# Editing a nanobody against a DUF1439 domain-containing protein

The target was a DUF1439 domain-containing protein from Burkholderiales.

Target sequence: MRFSPELTIDLSQEEIQAQLAPRFPAQKCLLQALCFELRDPQVRLDEGADRIGFSAQFVATLGKRRMPGVVTFTGKPRYVQDAGSFYLDDVQVSEFQMTGNAPDFDEVVRVRGPKVMEALLRNVPLYTLRGNSTHGQLAKLALRSVQVVDGRLRITFLNPLGWFG

Starting nanobody, numbered sequentially rather than by an antibody scheme: QVQLVESGGGLVQAGGSLRLSCTASGRTDDISVWAWFRQAPGKERDRVSAIYADSDTTWYHDSVKGRFTISRDNAKNTVYLQMNSLKPEDTAVYYCAALGVRRGGEPEIFAYWGQGTQVTVSS

Folding the sequences together gives this model.
Amino acid sequence: MRFSPELTIDLSQEEIQAQLAPRFPAQKCLLQALCFELRDPQVRLDEGADRIGFSAQFVATLGKRRMPGVVTFTGKPRYVQDAGSFYLDDVQVSEFQMTGNAPDFDEVVRVRGPKVMEALLRNVPLYTLRGNSTHGQLAKLALRSVQVVDGRLRITFLNPLGWFG
Amino acid sequence: QVQLVESGGGLVQAGGSLRLSCTASGRTDDISVWAWFRQAPGKERDRVSAIYADSDTTWYHDSVKGRFTISRDNAKNTVYLQMNSLKPEDTAVYYCAALGVRRGGEPEIFAYWGQGTQVTVSS
């Protein structure tokens, strides 16, 4: 039998939501000032998934054009060892629900929006493990798996003893 | 917060035995793995042995396998290292470590270390 100690963290929707909420509203502009502002993200955890789901209010702008709405998207958590934080990777937009009346702009939002959102989200930590500064050696834990179990995000790290100390 | 206190180190002749103890106090209910490490002068800290808090699954470094035995007493929040057939190469400061996940409030991975106990094995 191989000894492979694992450390498992179960994060509730509410715990992720609480760390995420203060980081918003967040805005990013790319190219020639196509800008996205995201507000009020709501976390959704779908049983069995290895992705985190979200919905958020958005406002897209380009010059004087504005498109407000709600965006639904998912991403895979990526652990960044030095920061002790999870970030979103591989962002996939499920839907933009536009609430403005600008038909030519809605296609720009659908085609270009996902890249602006990925750039926006690249630097927003989803969740930072407490105590990571006093446990720098723990930041070297290898991420093994992420899965939604019983409505909570289960994150499993391998804890090989050679990384501990 | 968890505090770990080692005891049982000392000076012993080669071939002798020592038993190290490490007692945890504070918020100990989330400890998942107990471990012993050692550090000889001028060397990196090295793994010695580990045990799960909730099973009898153990691990030993090849250099101590068959000579050292890790055990625990959960009622006393204590882990032990029985060291037999000691060699001069076992001379080191031995550190107890406890690793786990704090569940109350926001989850937190923790790792706590004792201050170490010196083991010296003479020829």
């Amino acid at each position: 039998m191989r000894f492979s100690p694992e450390l498992t963290i179960d994060l509730s929707q509410e715990e992720i939501q609480a760390q995420l909420a203060p980081r918003f509203p967040a805005q990013k502009c790319l190219l020639q000032a196509l800008c996205f502002e995201l507000r009020d993200p709501q976390v959704r955890l779908d049983e069995g998934a290895d992705r985190i789901g979200f919905s958020a209010q958005f406002v897209a702008t380009l010059g004087k054009r504005r498109m407000p709405g709600v965006v639904t998207f998912t991403g895979k958590p990526r652990y960044v060892q030095d920061a002790g934080s999870f970030y979103l990777d591989d962002v996939q937009v499920s839907e933009f629900q536009m609430t403005g009346n600008a038909p030519d702009f809605d296609e720009v939002v659908r085609v270009r929006g996902p890249k602006v959102m990925e750039a926006l989200l690249r630097n927003v930590p989803l969740y930072t493990l407490r105590g990571n500064s006093t446990h720098g050696q723990l930041a070297k834990l290898a991420l093994r798996s992420v899965q939604v179990v019983d409505g909570r995000l289960r994150i499993t790290f391998l804890n090989p003893l050679g990384w501990f100390g | 917060q968890v505090q770990l206190v080692e005891s049982g180190g000392g000076l012993v002749q080669a071939g002798g035995s020592l038993r190290l103890s490490c007692t945890a106090s504070g918020r100990t209910d989330d400890i998942s793995v107990w471990a012993w490490f050692r550090q000889a002068p001028g060397k990196e800290r090295d793994r010695v042995s580990a045990i799960y808090a909730d099973s009898d699954t153990t691990w030993y470094h090849d250099s101590v396998k068959g000579r050292f035995t890790i055990s625990r007493d959960n009622a006393k929040n204590t882990v032990y290292l029985q060291m037999n057939s000691l060699k001069p190469e076992d001379t080191a400061v031995y550190y107890c470590a406890a690793l786990g996940v704090r569940r109350g409030g926001e989850p937190e991975i923790f790792a706590y270390w004792g201050q170490g106990t010196q083991v010296t094995v003479s020829s």

Every structure and binding outcome described here came from computational prediction, not from measurement.

## CDR3 and the target's aliphatic patch

The first trial made the edit I109P: a much worse binder, by prediction, than the starting design. That design remained the template, the best so far and the basis for the next edit. Its Ile109, in CDR3, rested against a hydrophobic patch formed by the target's Leu7, Ile9, Leu129 and Leu138. The proline variant could not be placed reliably on the target, so its contacts were unknown. Proline has less reach than isoleucine, restricts the backbone and lacks an amide hydrogen, and any of these could have disturbed the fit.

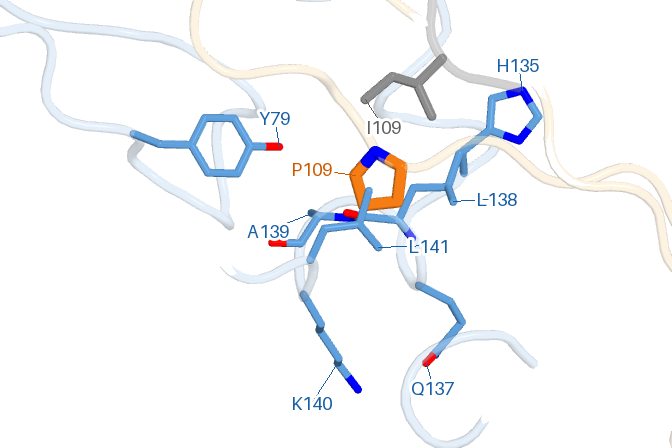
I109P laid onto the earlier design's pose, with the old side chain in gray, the new one in orange and target residues, including Gln137, Leu138 and Leu141, in blue. Throughout, dashed lines are the polar contacts of just the one model drawn; the text follows the consensus of the predictions, so the two can differ.

Should the same residue receive the edit I109V, the next prediction indicated, recognition of the target would deteriorate. The loss was smaller than with proline, although again no dependable bound structure emerged. Valine keeps isoleucine's branched, nonpolar character but is one carbon smaller. Together, these trials suggested that the patch needed a side chain long enough to fill it, and Ile109 stayed.

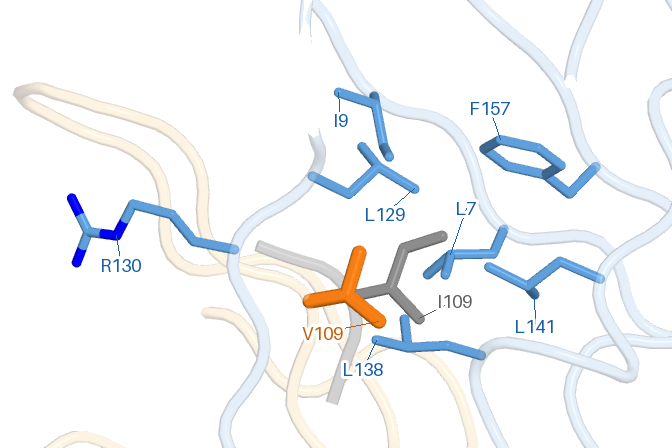
I109V with the target's Leu7, Ile9, Leu129 and Leu138.

## CDR1 near the ends of the target chain

As long as V33M was included, the binder was expected to outbind the template. Val33, in CDR1, had only grazed the target's Phe3 and Pro5, whereas Met33 settled against Phe3 and reached Pro160. The longer, flexible side chain probably closed a gap between nonpolar surfaces that valine could not span. V33M was carried forward.

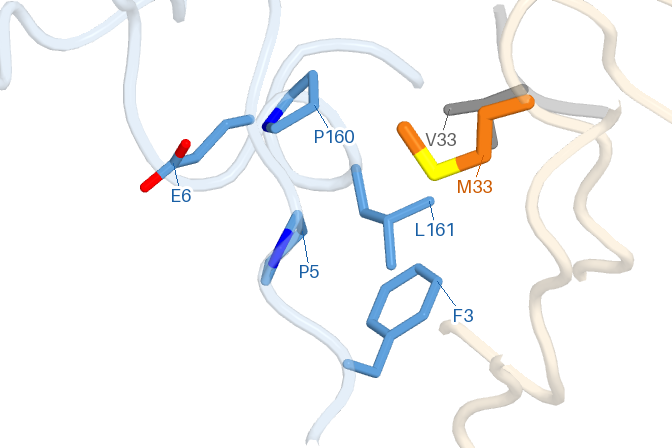
V33M with the target's Phe3, Pro5 and Pro160.

## CDR3 beside the target's Asn132 and Trp163

Taken alone, the F110S variant looked likely to bind far less tightly than the template, according to the model. The binder's Phe110 had made only glancing contact with the target's Asn132 and Trp163, and the serine variant had no reliable placement. Such light contacts did not explain so large a loss. One possibility was that the ring supported the shape of CDR3 in a way that a small polar side chain could not. The edit was dropped.

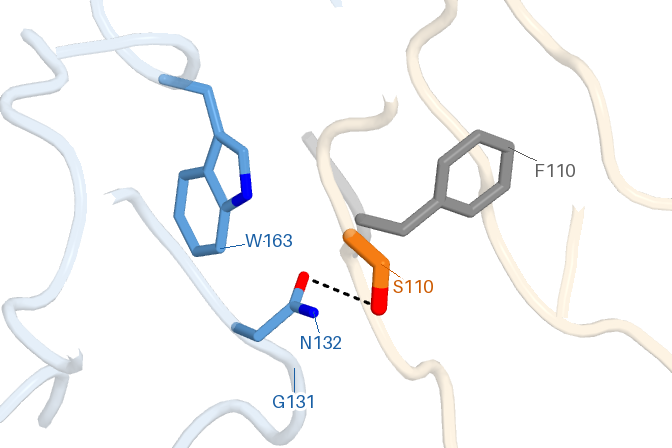
F110S with the target's Gly131, Asn132 and Trp163.

In the F110W variant, the computed bond with the target was weaker than in the template. The model could not say whether tryptophan kept the light contacts with the target's Asn132 and Trp163. It cost less than serine, which suggested that an aromatic ring preserved part of phenylalanine's role, while the bulkier indole fitted less well. Phe110 was retained.

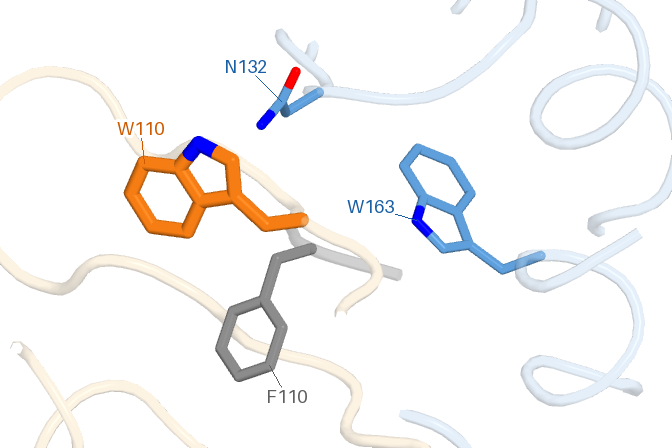
F110W with the target's Asn132 and Trp163.

For the A111F variant, predicted binding to the target deteriorated. The binder's Ala111 already lay against the target's Trp163 and Phe164, and no trustworthy complex was obtained with phenylalanine in its place. Aromatic neighbours can welcome another ring, but only if there is room, and this space may have suited little more than a methyl group. The template was unchanged.

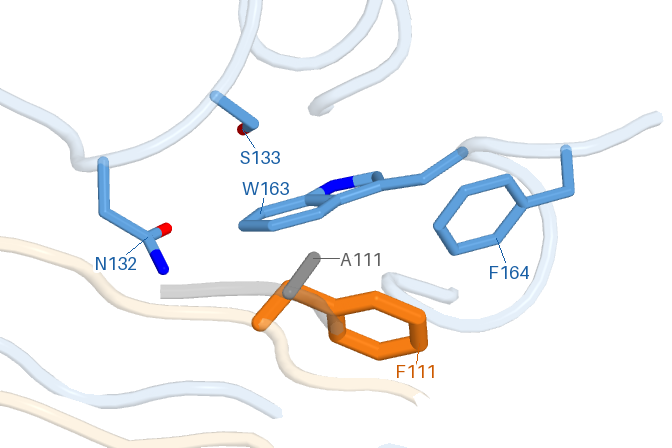
A111F with the target's Asn132, Trp163 and Phe164.

## CDR2 and CDR3 along the target's N-terminal segment

I51L with V101L: a far worse binder in the prediction. In the template, Ile51 of CDR2 just brushed the target's Phe3, while Val101 of CDR3 sat against the strand residues Leu7 and Ile9. The variant's binding arrangement was uncertain. Both edits kept hydrophobicity but moved the side-chain branch away from the backbone, which can change packing and backbone preferences. Neither was tested separately, so the loss could not be assigned to one, and both were discarded.

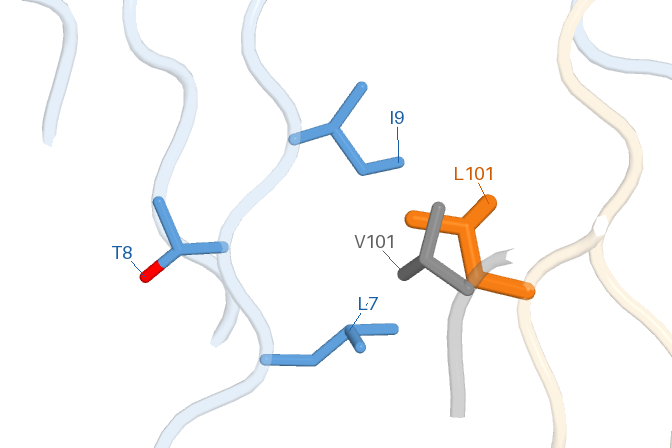
V101L with the target's Leu7, Thr8 and Ile9.

Were P107G and F110V made together, recognition of the target was expected to deteriorate sharply. The binder's Pro107 had nestled against the target's Ile9, Leu11 and Glu15, while Phe110 skimmed Asn132 and Trp163. The variant gave no convincing complex. Glycine removed both proline's nonpolar ring and its restraint on the loop, and valine removed the aromatic ring at position 110. Either change could have been costly, and neither was kept.

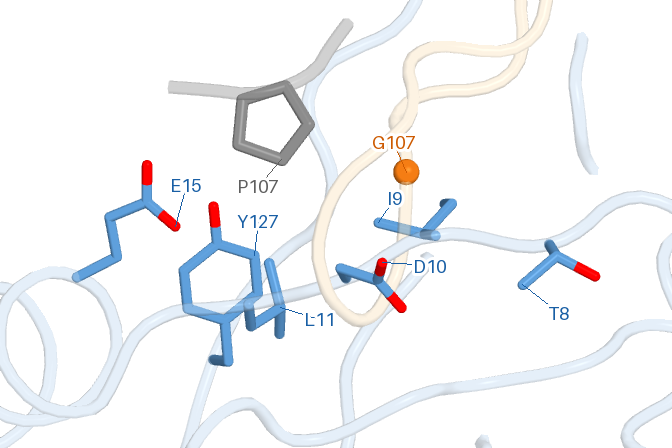
P107G laid onto the earlier design's pose, with the target's Ile9, Leu11, Glu15 and Tyr127.

With T58A included, the binder was predicted to outperform the template. Both threonine and alanine at this CDR2 position made only marginal contact with the target's Phe3, so the contacts offered no explanation. The smaller side chain may have acted indirectly, perhaps through the neighbouring binder residues. T58A joined V33M in the template.

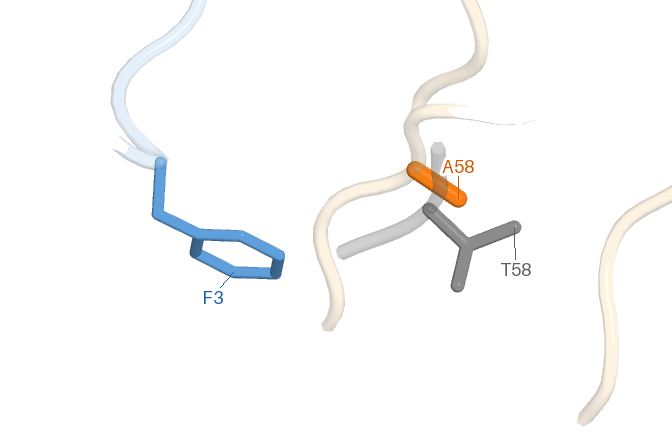
T58A with the target's Phe3.

## CDR3 against the target's Arg130 loop

Taken as a pair, E108L and F110S gave a variant expected to bind much less tightly than the template. The binder's Glu108 had lain along the target's Arg130, Gly131 and Asn132. Leu108 instead touched Ile9 and formed a backbone hydrogen bond with Arg130, while Ser110, like Phe110 before it, scarcely met Asn132.

Elsewhere, the backbone of the binder's Gly104 gained a hydrogen bond to the target's Glu15. However, the binder's Phe37 and Pro107 lost their packing against Leu161 and Ile9, respectively, and its Glu106 lost a hydrogen bond to Gln19. Removing a negative charge beside Arg130 may have hurt, but F110S had already been very damaging alone, so the effect of E108L remained unresolved. Both edits were dropped.

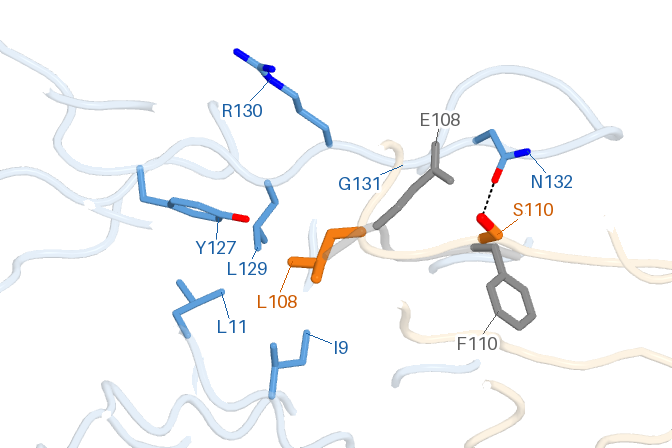
E108L and F110S with the target's Ile9, Arg130, Gly131 and Asn132.

In the F110V variant, the modelled association was far weaker than in the template. Phe110 had only light contact with the target's Asn132, yet replacing it left no reliable bound arrangement. This isolated one half of the earlier pairing with P107G and showed that F110V sufficed for a large predicted loss. Because valine is also nonpolar, position 110 appeared to need the ring's size or shape as well as its hydrophobicity. Phe110 stayed.

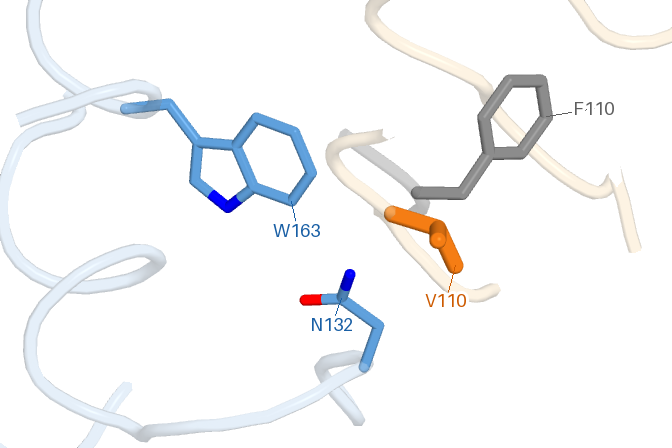
F110V with the target's Asn132 and Trp163.

## CDR1 and CDR3 across the target's strands and adjoining loop

For the variant carrying S32Y and E106G, predicted binding improved greatly. In CDR1, Ser32 had hardly reached the target's Leu7, whereas Tyr32 lay against it and hydrogen-bonded to the backbone of Thr8. Tyrosine suits an exposed strand because it offers a ring to nonpolar side chains and a hydroxyl to the backbone.

In CDR3, Glu106 had hydrogen-bonded to the target's Gln19 and Tyr127, leaned on Tyr127 and Arg130, and formed a salt bridge with Arg130. Gly106 gave these up and only brushed Glu15 and Tyr127. Meanwhile, the binder's Leu99 gained packing against the target's Leu7, its Phe110 met Gly131, and its Ala111 backbone hydrogen-bonded to Asn132. The binder's Val101, Pro107 and Glu108 lost packing against Ile9, Glu15 and Gly131, respectively.

Glycine's flexibility may have let the loop settle differently, or the tyrosine may have outweighed a loss at position 106. The trial could not separate these explanations, and both edits entered the template.

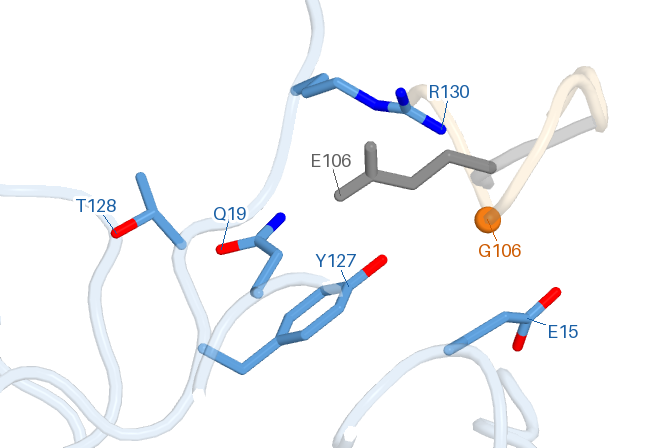
E106G with the target's Glu15, Gln19, Tyr127 and Arg130.

P107T: a worse predicted binder than this new template. Pro107 had rested on the target's Ile9 and Leu11. Thr107 kept Ile9, lost Leu11 and hydrogen-bonded to Glu15 through both backbone and side chain, while the binder's Thr57 gained contact with the target's Phe3. Hydrogen bonds at a surface compete with water, and these apparently did not repay the loss of proline's packing or rigidity. Pro107 was kept.

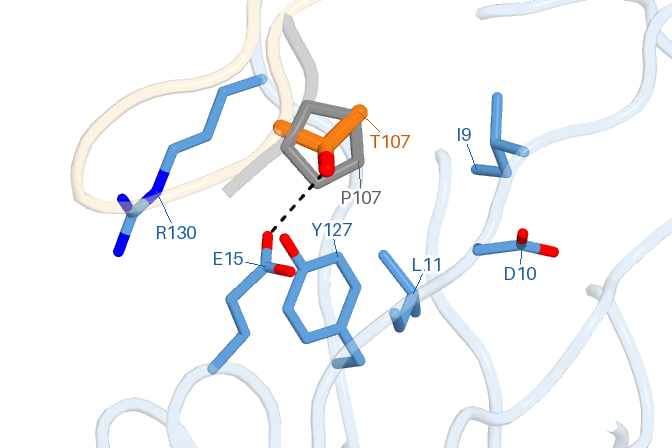
P107T with the target's Ile9, Leu11 and Glu15.

Should F110S be made on the updated template, the model indicated, recognition would again deteriorate severely. Phe110 now lay against the target's Gly131 and Asn132, whereas Ser110 merely grazed Asn132 and Trp163. The binder's Ile109 also lost its contact with the target's Leu138, supporting the inference that the ring helped position its neighbour on the aliphatic patch. The edit was rejected.

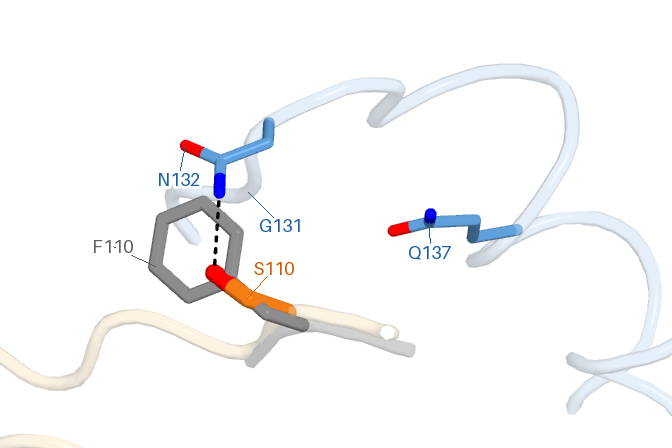
F110S with the target's Gly131, Asn132 and Gln137.

As long as P107T and F110S were both included, the binder was expected to underperform the template. Thr107 again kept the target's Ile9, lost Leu11 and hydrogen-bonded to Glu15, and this time its backbone also bonded to Tyr127 and Arg130. Ser110 held contact with Asn132 but not Gly131, and the binder's Tyr52 and Thr57 gained packing against the target's Phe3. The loss was smaller than with F110S alone, so the effects of the edits did not simply add. The new backbone bonds may have compensated in part, but neither edit was carried forward.

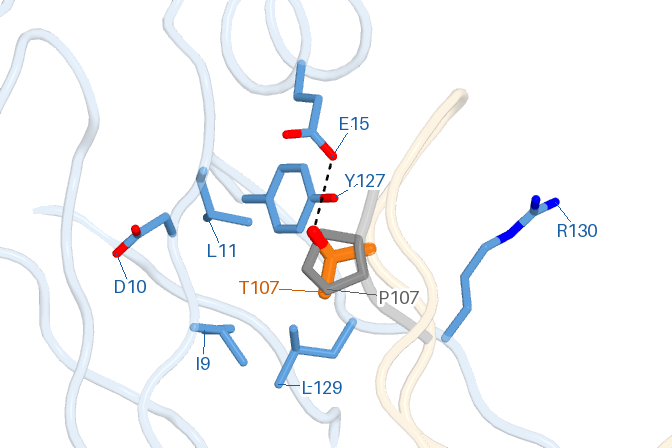
P107T with the target's Ile9, Glu15, Tyr127 and Arg130.

## The whole interface

The best design carried S32Y, V33M, T58A and E106G, and was predicted to bind far better than the starting nanobody.

Final sequence: QVQLVESGGGLVQAGGSLRLSCTASGRTDDIYMWAWFRQAPGKERDRVSAIYADSDTAWYHDSVKGRFTISRDNAKNTVYLQMNSLKPEDTAVYYCAALGVRRGGGPEIFAYWGQGTQVTVSS

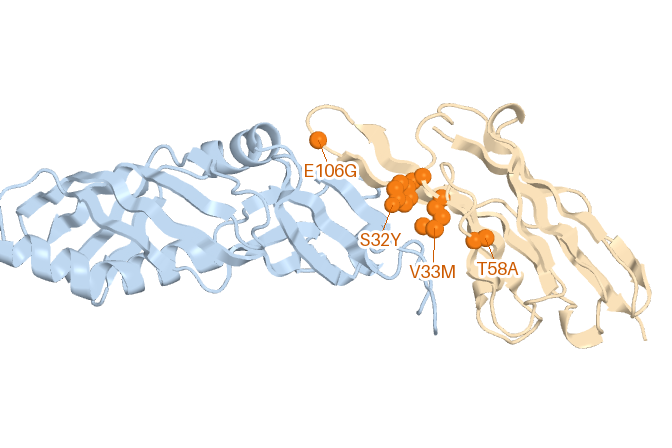
The whole final complex, with the target in pale blue, the binder in pale orange and the side chains that differ from the start as orange spheres.

The predictions favored a CDR3 that covered the target's aliphatic patch and followed the adjoining loop. Position 109 did best with isoleucine, which in the final model contacted the target's Leu7, Leu129 and Leu138 and paired its backbone with those of Arg130 and Asn132. Around it, the preferred residues were a rigid proline at 107, phenylalanine at 110 and a small alanine at 111. The binder's Leu99 added nonpolar contact, and its Arg103 and Glu108 formed salt bridges with the target's Glu15 and Arg130, respectively, although no trial isolated their contributions.

In CDR1, the predictions favored longer reach: methionine at 33, finally against the target's Pro5 and Pro160, and tyrosine at 32, against Leu7 and Thr8. The tyrosine was tested only alongside glycine at 106. In CDR2, alanine was preferred at 58 for no evident reason, next to an unedited Trp59 that covered the target's Phe3, Ser4 and Pro5.

The predictions disfavored shortening Ile109 or replacing it with proline, exchanging Phe110 for smaller or bulkier residues, putting a ring at 111, and introducing leucines at 51 and 101 together. At position 107, they favored keeping proline's close nonpolar fit over trading it for extra hydrogen bonds.